# Refining a minibinder, one step at a time

The target is a thiopeptide-type bacteriocin biosynthesis domain-containing protein from Actinomycetes.

Target sequence: MTPSWRQLNVRFDDWDTVEHTAVTHLGPALTEASHAGLIEAWFFTRKAEQLHPDGHGVAAQGAPRPCWRVRIQGPDEDTVSEALALLHAHLPRATPVIYEPEVHAFGGATGMALAHTLFHQDSHHILTYLNHLDTAPRRVQRKELAMLLCSRLFRAAGQDWYEQGDIWARIAQNRRPIHELPPETVHALHPALRRLMTVDTAQLARDPTSGLAVAADWFTAFDDAGTQLARLAHEGVLERGLRAVLAHHALFAFNRFGLSPASQTLLAHTAATLVFD

Starting binder sequence: MTREELRKEVKKLFDILYPLFIDGDKKYSEEEKEEMFESMVEEAEENPENLVETVTASLFKMQ

In silico complex, binder last:
């Protein structure tokens, strides 16, 4: 019995309003479907798509539009189909598409199942974070939080300082050519990234004045995922090297949180140079 | 350094670095970018010998 995942491509009109629209329309629709027992898990990925001029399919021409690929899992296919219908009623321009998970990239079937668990938890926390952007001051910004979560994942997976540096280097290689980054900017970020990569996030999450207390469950999700990935690697179950799988998790987490490719390269390269400096 | 010379140097750094720090599927308006720029100039006036660090730190913290 394999859990059934279905995908809905949710298209947005403007880059400037994507996150607001997701929080005000997609989030409530997912909550409603979950409360009705139609969805057991869900997650999203962010993409840019060019639509065919007649509004059908993807074309090479035209300005790219934001698209979130929303993936849902339910108890059975009829229930998931009902969930898709409910979501489509809220998002009438969304289209169902086949989901093909990157099973090998996440270390095989067991690694992929673990990844889906983390994707669900992270997606939920990201929408909660975005929902509060406009209503309360935030002490921890998107880039900082993304770094803290990924560093927690790596440490929970048993990676030492230099092993973490290798993971960051792998992430940087997957994004954009490093030589396009201004060296003085990379160096100027070293103190900030060193702090983010070394702080005790469990202690800060317990401190109600830190700004991280509301993210305690979010950090626990990454901690649990890292711990389980290390277990799978030690048991010989993971079908890909642990650091390669961790790098892929971080790439997906950065994309899910909406960090641009340039930001991802800057952060990952800076982290790697900081470690191997 | 005059204030006008400082603004010119901050502008050069801002134009180079700004694209590296934009996240969240958001495009800022020209007015919003001008507000960010003016805030950076004010911060740079307090510490004009560390412009790269000032502009970098400010952009790192923006949404």
């Amino acid at each position: 019995m394999t859990p059934s995942w279905r995908q809905l491509n949710v298209r947005f009109d403007d880059w400037d309003t994507v996150e607001h629209t997701a929080v005000t329309h997609l989030g409530p629709a997912l909550t409603e479907a979950s409360h009705a027992g139609l969805i057991e898990a869900w997650f999203f990925t962010r993409k840019a798509e060019q639509l065919h001029p007649d509004g059908h399919g993807v074309a090479a021409q035209g300005a790219p539009r934001p698209c979130w690929r929303v993936r849902i899992q339910g108890p059975d296919e009829d229930t998931v189909s009902e969930a898709l219908a409910l979501l489509h009623a809220h998002l009438p321009r969304a289209t169902p598409v086949i989901y093909e998970p990157e099973v090998h990239a996440f270390g095989g079937a067991t690694g992929m199942a673990l990844a889906h668990t983390l994707f669900h938890q992270d997606s939920h926390h990201i929408l909660t974070y975005l929902n509060h952007l406009d209503t309360a001051p935030r002490r921890v910004q998107r880039k900082e939080l993304a770094m803290l979560l990924c560093s927690r994942l790596f440490r929970a997976a048993g990676q030492d300082w230099y092993e973490q540096g290798d993971i960051w280097a792998r992430i940087a290689q997957n994004r954009r050519p490093i030589h396009e980054l201004p060296p003085e900017t990379v160096h100027a970020l070293h103190p900030a990234l060193r702090r983010l990569m070394t702080v005790d996030t469990a202690q800060l999450a317990r401190d109600p004045t830190s700004g991280l207390a509301v993210a305690a469950d979010w950090f626990t999700a990454f901690d649990d995922a890292g711990t389980q990935l290390a277990r799978l690697a030690h048991e010989g179950v993971l079908e890909r090297g642990l650091r390669a799988v961790l790098a892929h998790h971080a790439l997906f987490a950065f994309n899910r949180f909406g960090l641009s490719p340039a930001s991802q390269t800057l952060l990952a390269h800076t982290a790697a140079t900081l470690v191997f400096d | 350094m005059t204030r006008e010379e400082l603004r010119k140097e901050v502008k050069k750094l801002f134009d180079i670095l700004y694209p590296l720090f934009i996240d969240g599927d958001k495009k800022y308006s020209e007015e919003e970018k001008e507000e960010m720029f003016e805030s950076m100039v004010e911060e740079a006036e307090e510490n004009p010998e560390n412009l790269v660090e000032t502009v970098t730190a400010s952009l790192f913290k923006m949404q």

All structures and binding changes described here are computed predictions, unconfirmed by measurement.

## 1. T56I

Binder T56, in helix 3, rests against target A188 and L189. With T56I, the binder is predicted to bind far more loosely, so the starting design remains the parent sequence. No reliable pose emerges. Isoleucine trades threonine's hydroxyl for a larger, nonpolar group, which this snug helix contact may not accommodate.

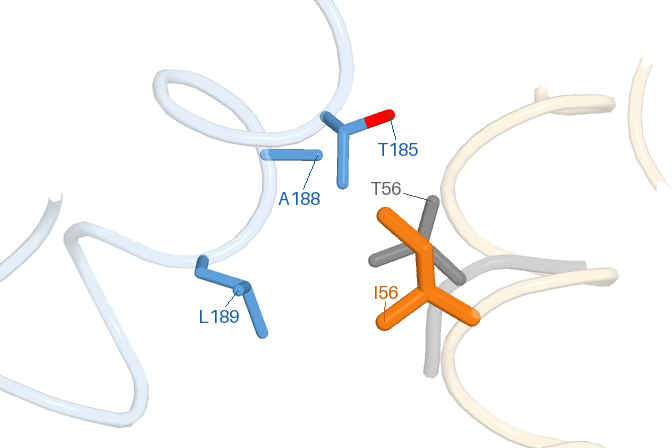
T56I, with the old side chain gray, the new one orange, and target T185, A188 and L189 blue. Dashes in these pictures mark polar contacts in a single prediction; the description keeps to bonds found in a majority of the models.

## 2. T56W and F60M

T56W comes with F60M, which removes a helix 3 ring lying against target K143, E144, L189, L193, L196 and L267. The pair is a large setback for predicted binding and is dropped. The binder's placement is uncertain. Tryptophan may crowd the target, or methionine may fill the leucine-lined pocket poorly.

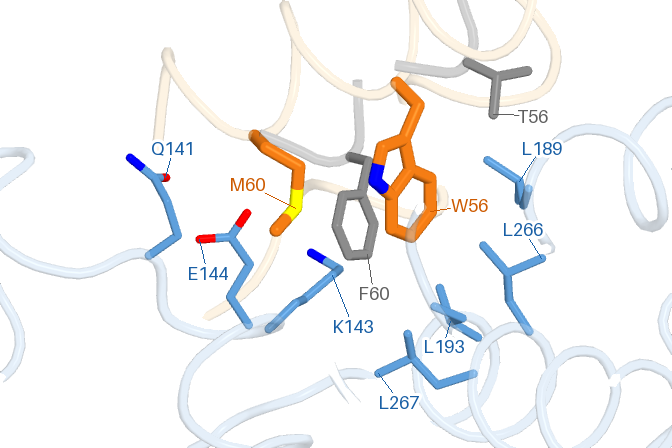
T56W and F60M, with target residues including K143, L189 and L193.

## 3. Q63L

The binder's last residue, Q63, touches and hydrogen-bonds to target Q141. Predicted binding improves after Q63L, which enters the parent sequence.

L63 makes a backbone hydrogen bond to target K143. Binder K27 gains contact with target D16, and binder F60 with target A192, while binder L20 loses its backbone-to-backbone bond with target S263. Releasing Q141 may let helix 3 settle more favorably.

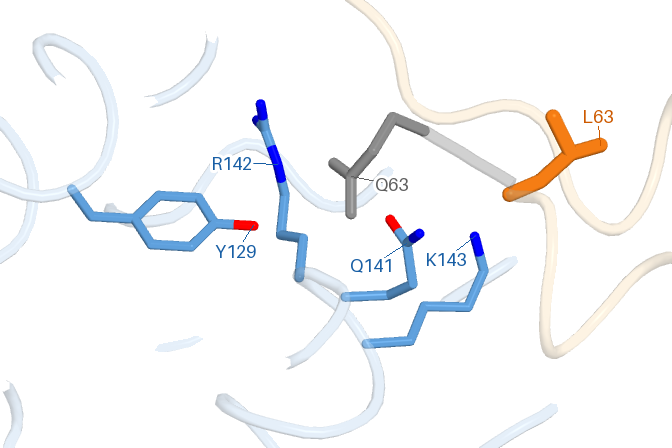
Q63L near target Y129, Q141, R142 and K143.

## 4. F60Y and K61S

Binder F60 occupies its pocket, while neighboring K61 only grazes target Q141 and E144. With F60Y and K61S, modelled binding is much looser, and the parent sequence stands. No dependable pose results. Burying tyrosine's hydroxyl among leucines could be costly, though K61S may contribute.

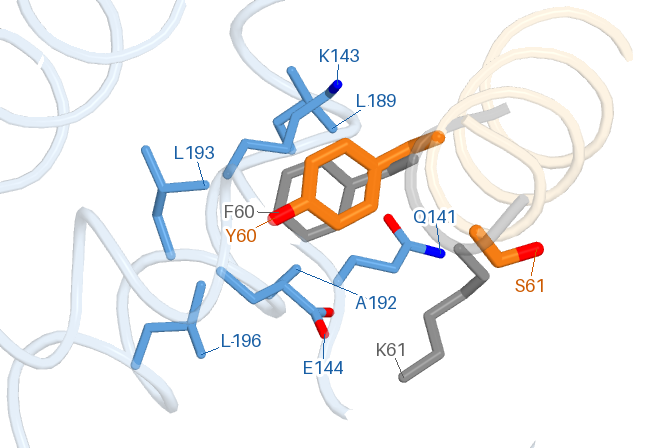
F60Y and K61S, with target residues including Q141, E144 and L193.

## 5. D25K and F60L

D25K reverses a binder loop charge near acidic target E19, and F60L removes the ring from the pocket. Together they are a major predicted setback and are discarded. The pose is unresolved, but a poorly filled pocket might outweigh any relief of charge repulsion.

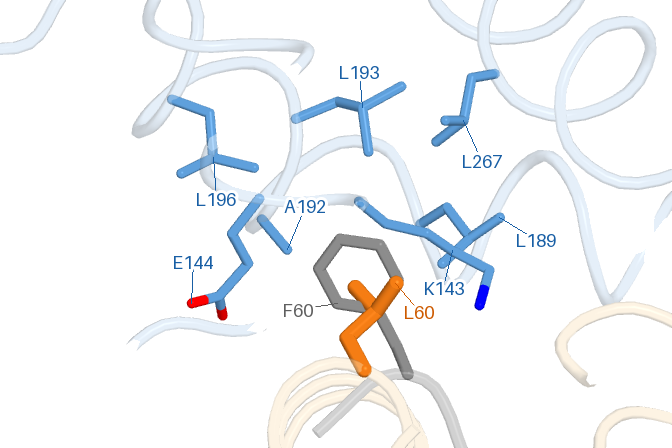
F60L among target residues including L189, A192, L193 and L196.

## 6. I16R

Binder I16, in helix 1, has no lasting contact with the target. Computed binding remains comparable after I16R, so the parent sequence is unchanged. Arginine finds no steady partner either, which probably explains the indifference, although binder D25 now touches target V18.

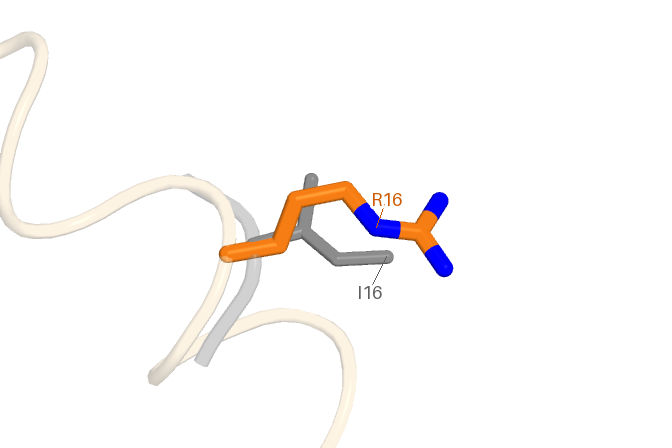
I16R, with no target residue close enough to draw.

## 7. I22V and T56K

Binder loop residue I22 makes a backbone hydrogen bond to target S260, and binder T56 lies against target T185, A188 and L189. With I22V and T56K, the binder is expected to bind far more loosely, and the pair is set aside.

The pose shifts, leaving both new residues only brushing the target. Despite some new contacts nearby, binder L17 loses target T185 and binder F21 loses target K143. A long, charged lysine may push the helices apart, consistent with the other enlargements at 56, but its effect is not isolated.

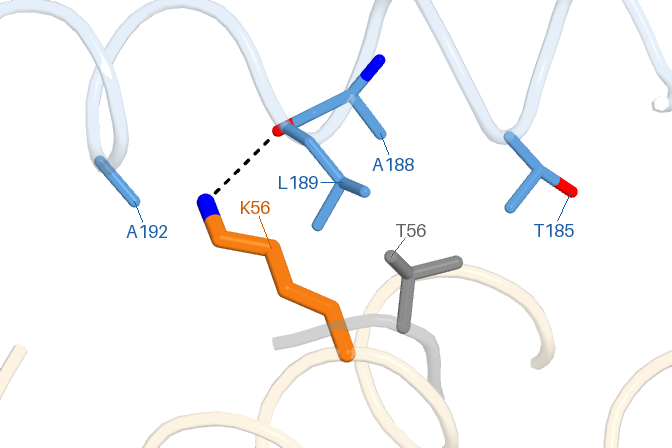
T56K beside target T185, A188, L189 and A192.

## 8. I22V and D25G

I22V again alters the residue bonded to target S260, while D25G removes the carboxylate near target E19. This pair is a predicted improvement, and both replacements are carried forward.

Binder V22 lightly touches target S260 and S263, and binder G25 skims target W15 and D16. With so little contact, the gain may reflect reduced repulsion or glycine's freedom to bend the loop.

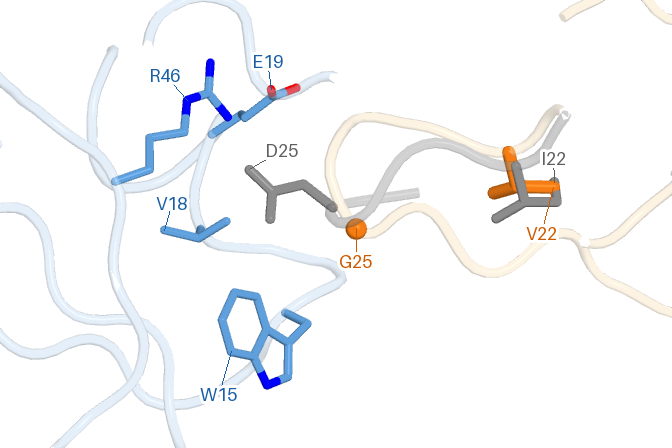
D25G and I22V, with target W15, V18, E19 and R46.

## 9. V22N, G25L and L63Q

V22N and G25L change those two lightly touching loop residues, and L63Q reverts the terminus bonded to target K143. Predicted binding deteriorates sharply, so none is kept. There is no trustworthy pose. Undoing step 3 plausibly hurts, as might losing glycine's flexibility.

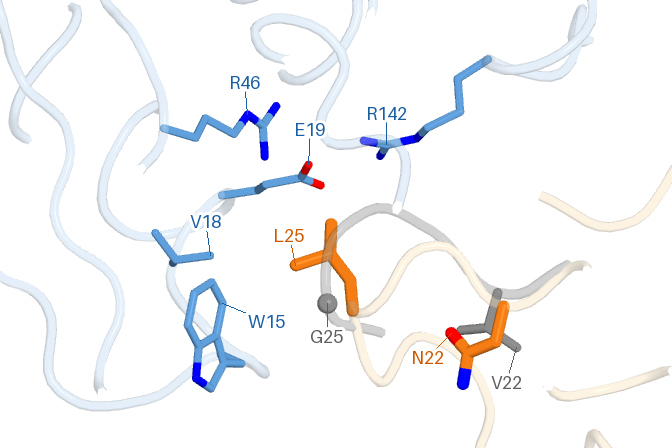
G25L and V22N, with target residues including W15, E19 and R142.

## 10. M62L

Binder M62, in helix 3, just reaches target Q141. With M62L, the binder is predicted to bind much like the parent sequence, which is retained. Leucine's contact is equally faint, and binder V22 gains a backbone hydrogen bond to target S260. Position 62 seems peripheral enough to accept another nonpolar side chain.

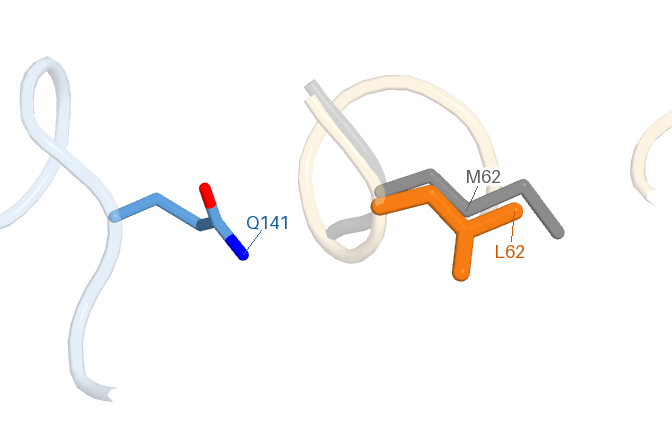
M62L beside target Q141.

## 11. F21W, D23M and G24Y

Binder F21, in helix 1, nestles against target K143, T185, L189 and L266. Binder D23 forms a salt bridge with target K143 and hydrogen bonds with S260 and S263, while binder G24 pairs backbones with target G258. Introducing F21W, D23M and G24Y is a large setback for computed binding, and all are rejected.

W21 touches target K143, S263, L266 and L267. M23 still rests on target R142 and L259 but lacks aspartate's polar bonds, and Y24 trades G258 for contact with target W15. Added bulk apparently cannot replace the polar network.

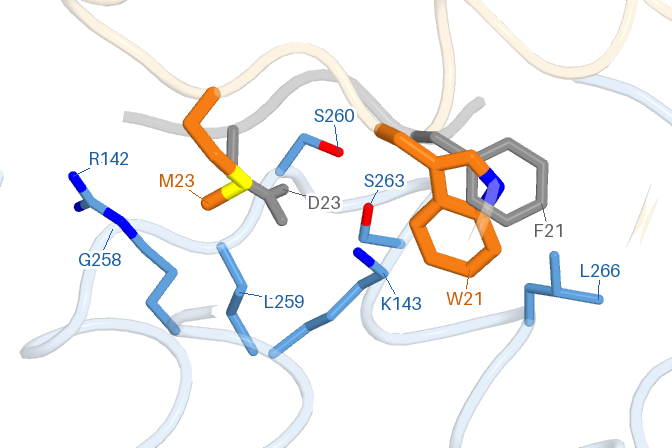
F21W and D23M, with target residues including K143, S260 and L266.

## 12. L63D

Binder L63 holds target K143 through a backbone hydrogen bond. After L63D, modelled binding deteriorates greatly, so leucine stays.

Aspartate forms a salt bridge with target R142, hydrogen-bonds to Y129 and touches L133. However, the K143 bond disappears, and binder F60 exchanges target A192 for L267. The attractive new contacts may draw the helix end out of its preferred seat.

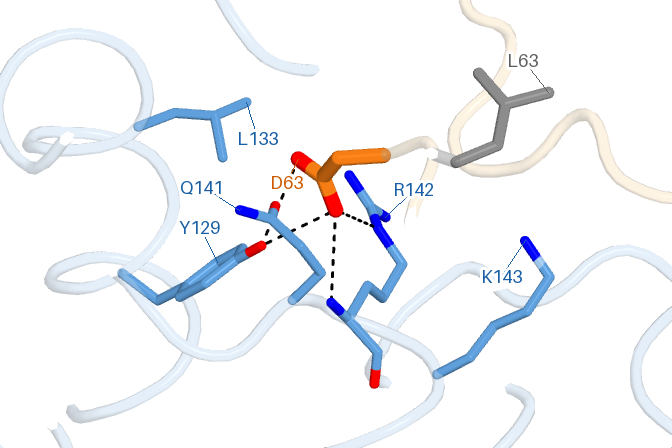
L63D near target residues including Y129, L133 and R142.

## 13. L17V, D23T and E53L

Binder L17 in helix 1 touches target T185, binder D23 bridges to target K143, and binder E53 in helix 3 touches target A188. With L17V, D23T and E53L, predicted binding is far looser, and the parent sequence stands. No clear pose is found. Losing the charge at 23 is a plausible cause, shared with step 11.

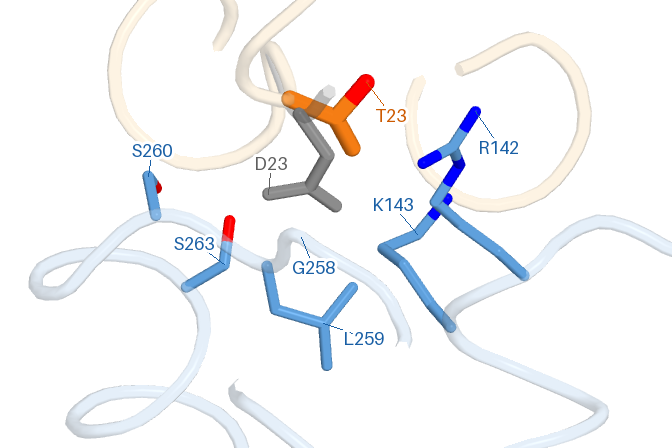
D23T, with target residues including R142, K143, S260 and S263.

## 14. L20A, K26E and K27R

Binder L20, in helix 1, rests on target P182. In the binder's loop, K26 grazes target D16 and E19, and K27 makes a backbone bond to target D16. Together, L20A, K26E and K27R are a predicted setback and are not adopted.

A20 touches target L181 and adds a backbone bond with S263, while E26 skims target D16. R27 bridges to target E19 but approaches positively charged R142, and binder F21 loses target T185. Repulsion and reduced nonpolar packing may both count.

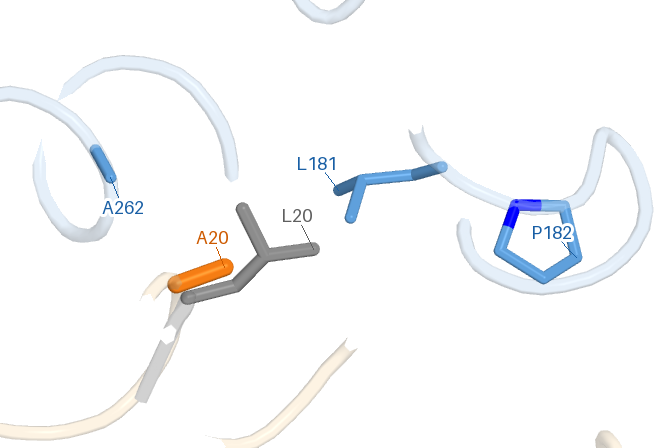
L20A beside target L181, P182 and A262.

## 15. G25E and M62E

Binder G25 brushes target W15 and D16, and binder M62 brushes target Q141. Computed binding deteriorates markedly after G25E and M62E, so neither is kept.

E25 contacts target W15 and V18 and bridges to R46, but brings negative charge back near E19. E62 stays peripheral. Renewed repulsion or a stiffer loop could be responsible, though the contacts leave this unsettled.

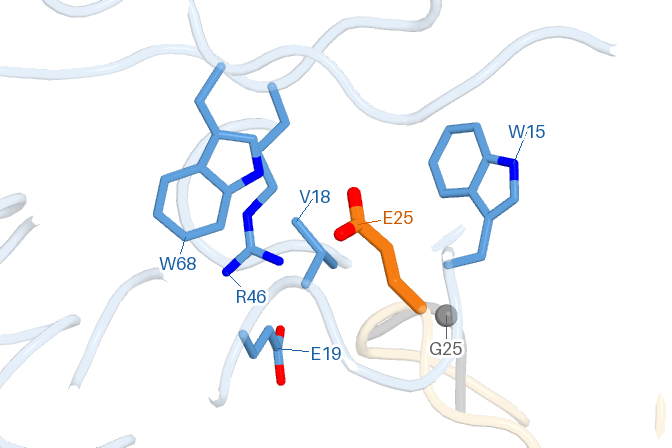
G25E among target residues including W15, V18, E19 and R46.

## 16. L17N, G24A and S39E

Binder L17 touches target T185, binder G24 pairs backbones with target G258, and binder S39, in helix 2, has no steady contact. Introducing L17N, G24A and S39E is an improvement for predicted binding, and all join the parent sequence.

N17 adds a hydrogen bond to T185, A24 keeps G258 and touches target S260, and E39 remains unengaged. Binder L20 and V22 gain backbone bonds to target S263 and S260, respectively. Binder D23 gives up target L259 and S260 but gains a salt bridge with R142. These polar gains may explain the result, though no single replacement can be credited.

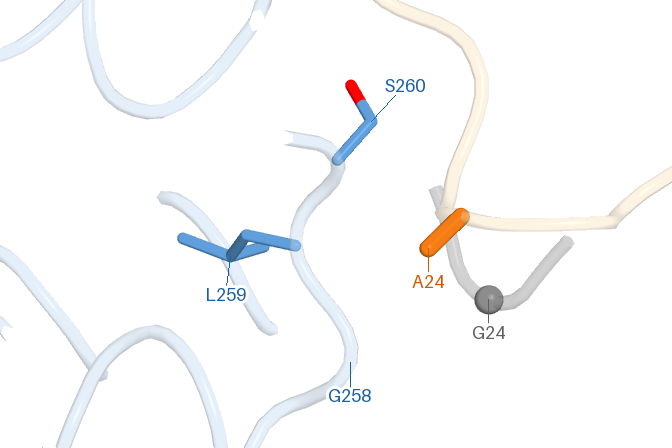
G24A near target G258, L259 and S260, with the old binder laid onto the new pose.

## 17. I16R, D23S and F60L

Binder I16 now grazes target P182, binder D23 bridges to target R142 and K143, and binder F60 fills its pocket. With I16R, D23S and F60L, the binder is predicted to bind much more loosely, and the parent sequence is kept. No credible pose emerges. Since I16R was neutral earlier, losing the carboxylate, the ring or both is the likelier cause.

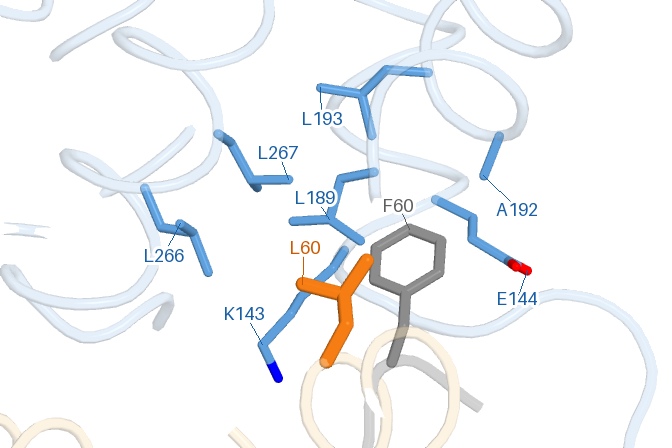
F60L among target residues including K143, L189, L193 and L267.

## What the predictions favor

The best design comes from step 16 and carries L17N, I22V, G24A, D25G, S39E and Q63L. It is predicted to bind far better than the start, with a confidently modelled interface.

Final binder sequence: MTREELRKEVKKLFDINYPLFVDAGKKYSEEEKEEMFEEMVEEAEENPENLVETVTASLFKML

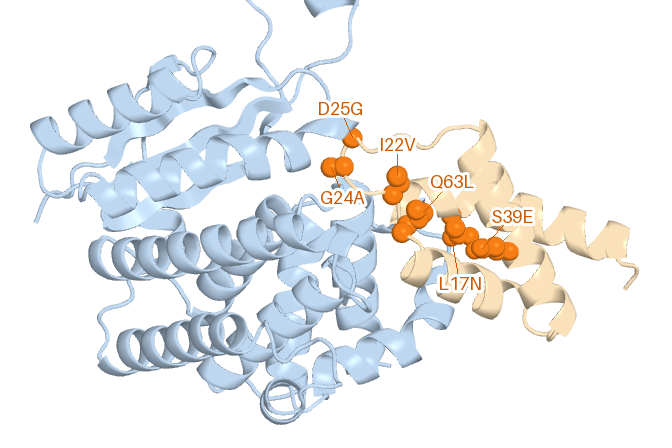
The final complex, with the target pale blue, the binder pale orange, and side chains that differ from the start as orange spheres.

The predictions favor phenylalanine at binder positions 60 and 21, the first in the pocket lined by target L189, A192, L193 and L196, the second against target K143 and L266. They also favor aspartate at 23, facing target R142 and K143, and a compact threonine at 56. Every design altering these residues fares far worse, although only position 56 is tested alone.

Around that core, the favored binder has asparagine at 17 to bond with target T185, leucines at 20 and 63, and small residues at 24 and 25, in a loop whose backbone meets target G258 and S260. Binder positions 16 and 62 tolerate arginine and leucine, respectively. The predictions argue against extra bulk at 56, large side chains at 24 or 25, and negative charge at 25 or 63, even where it brings a new salt bridge.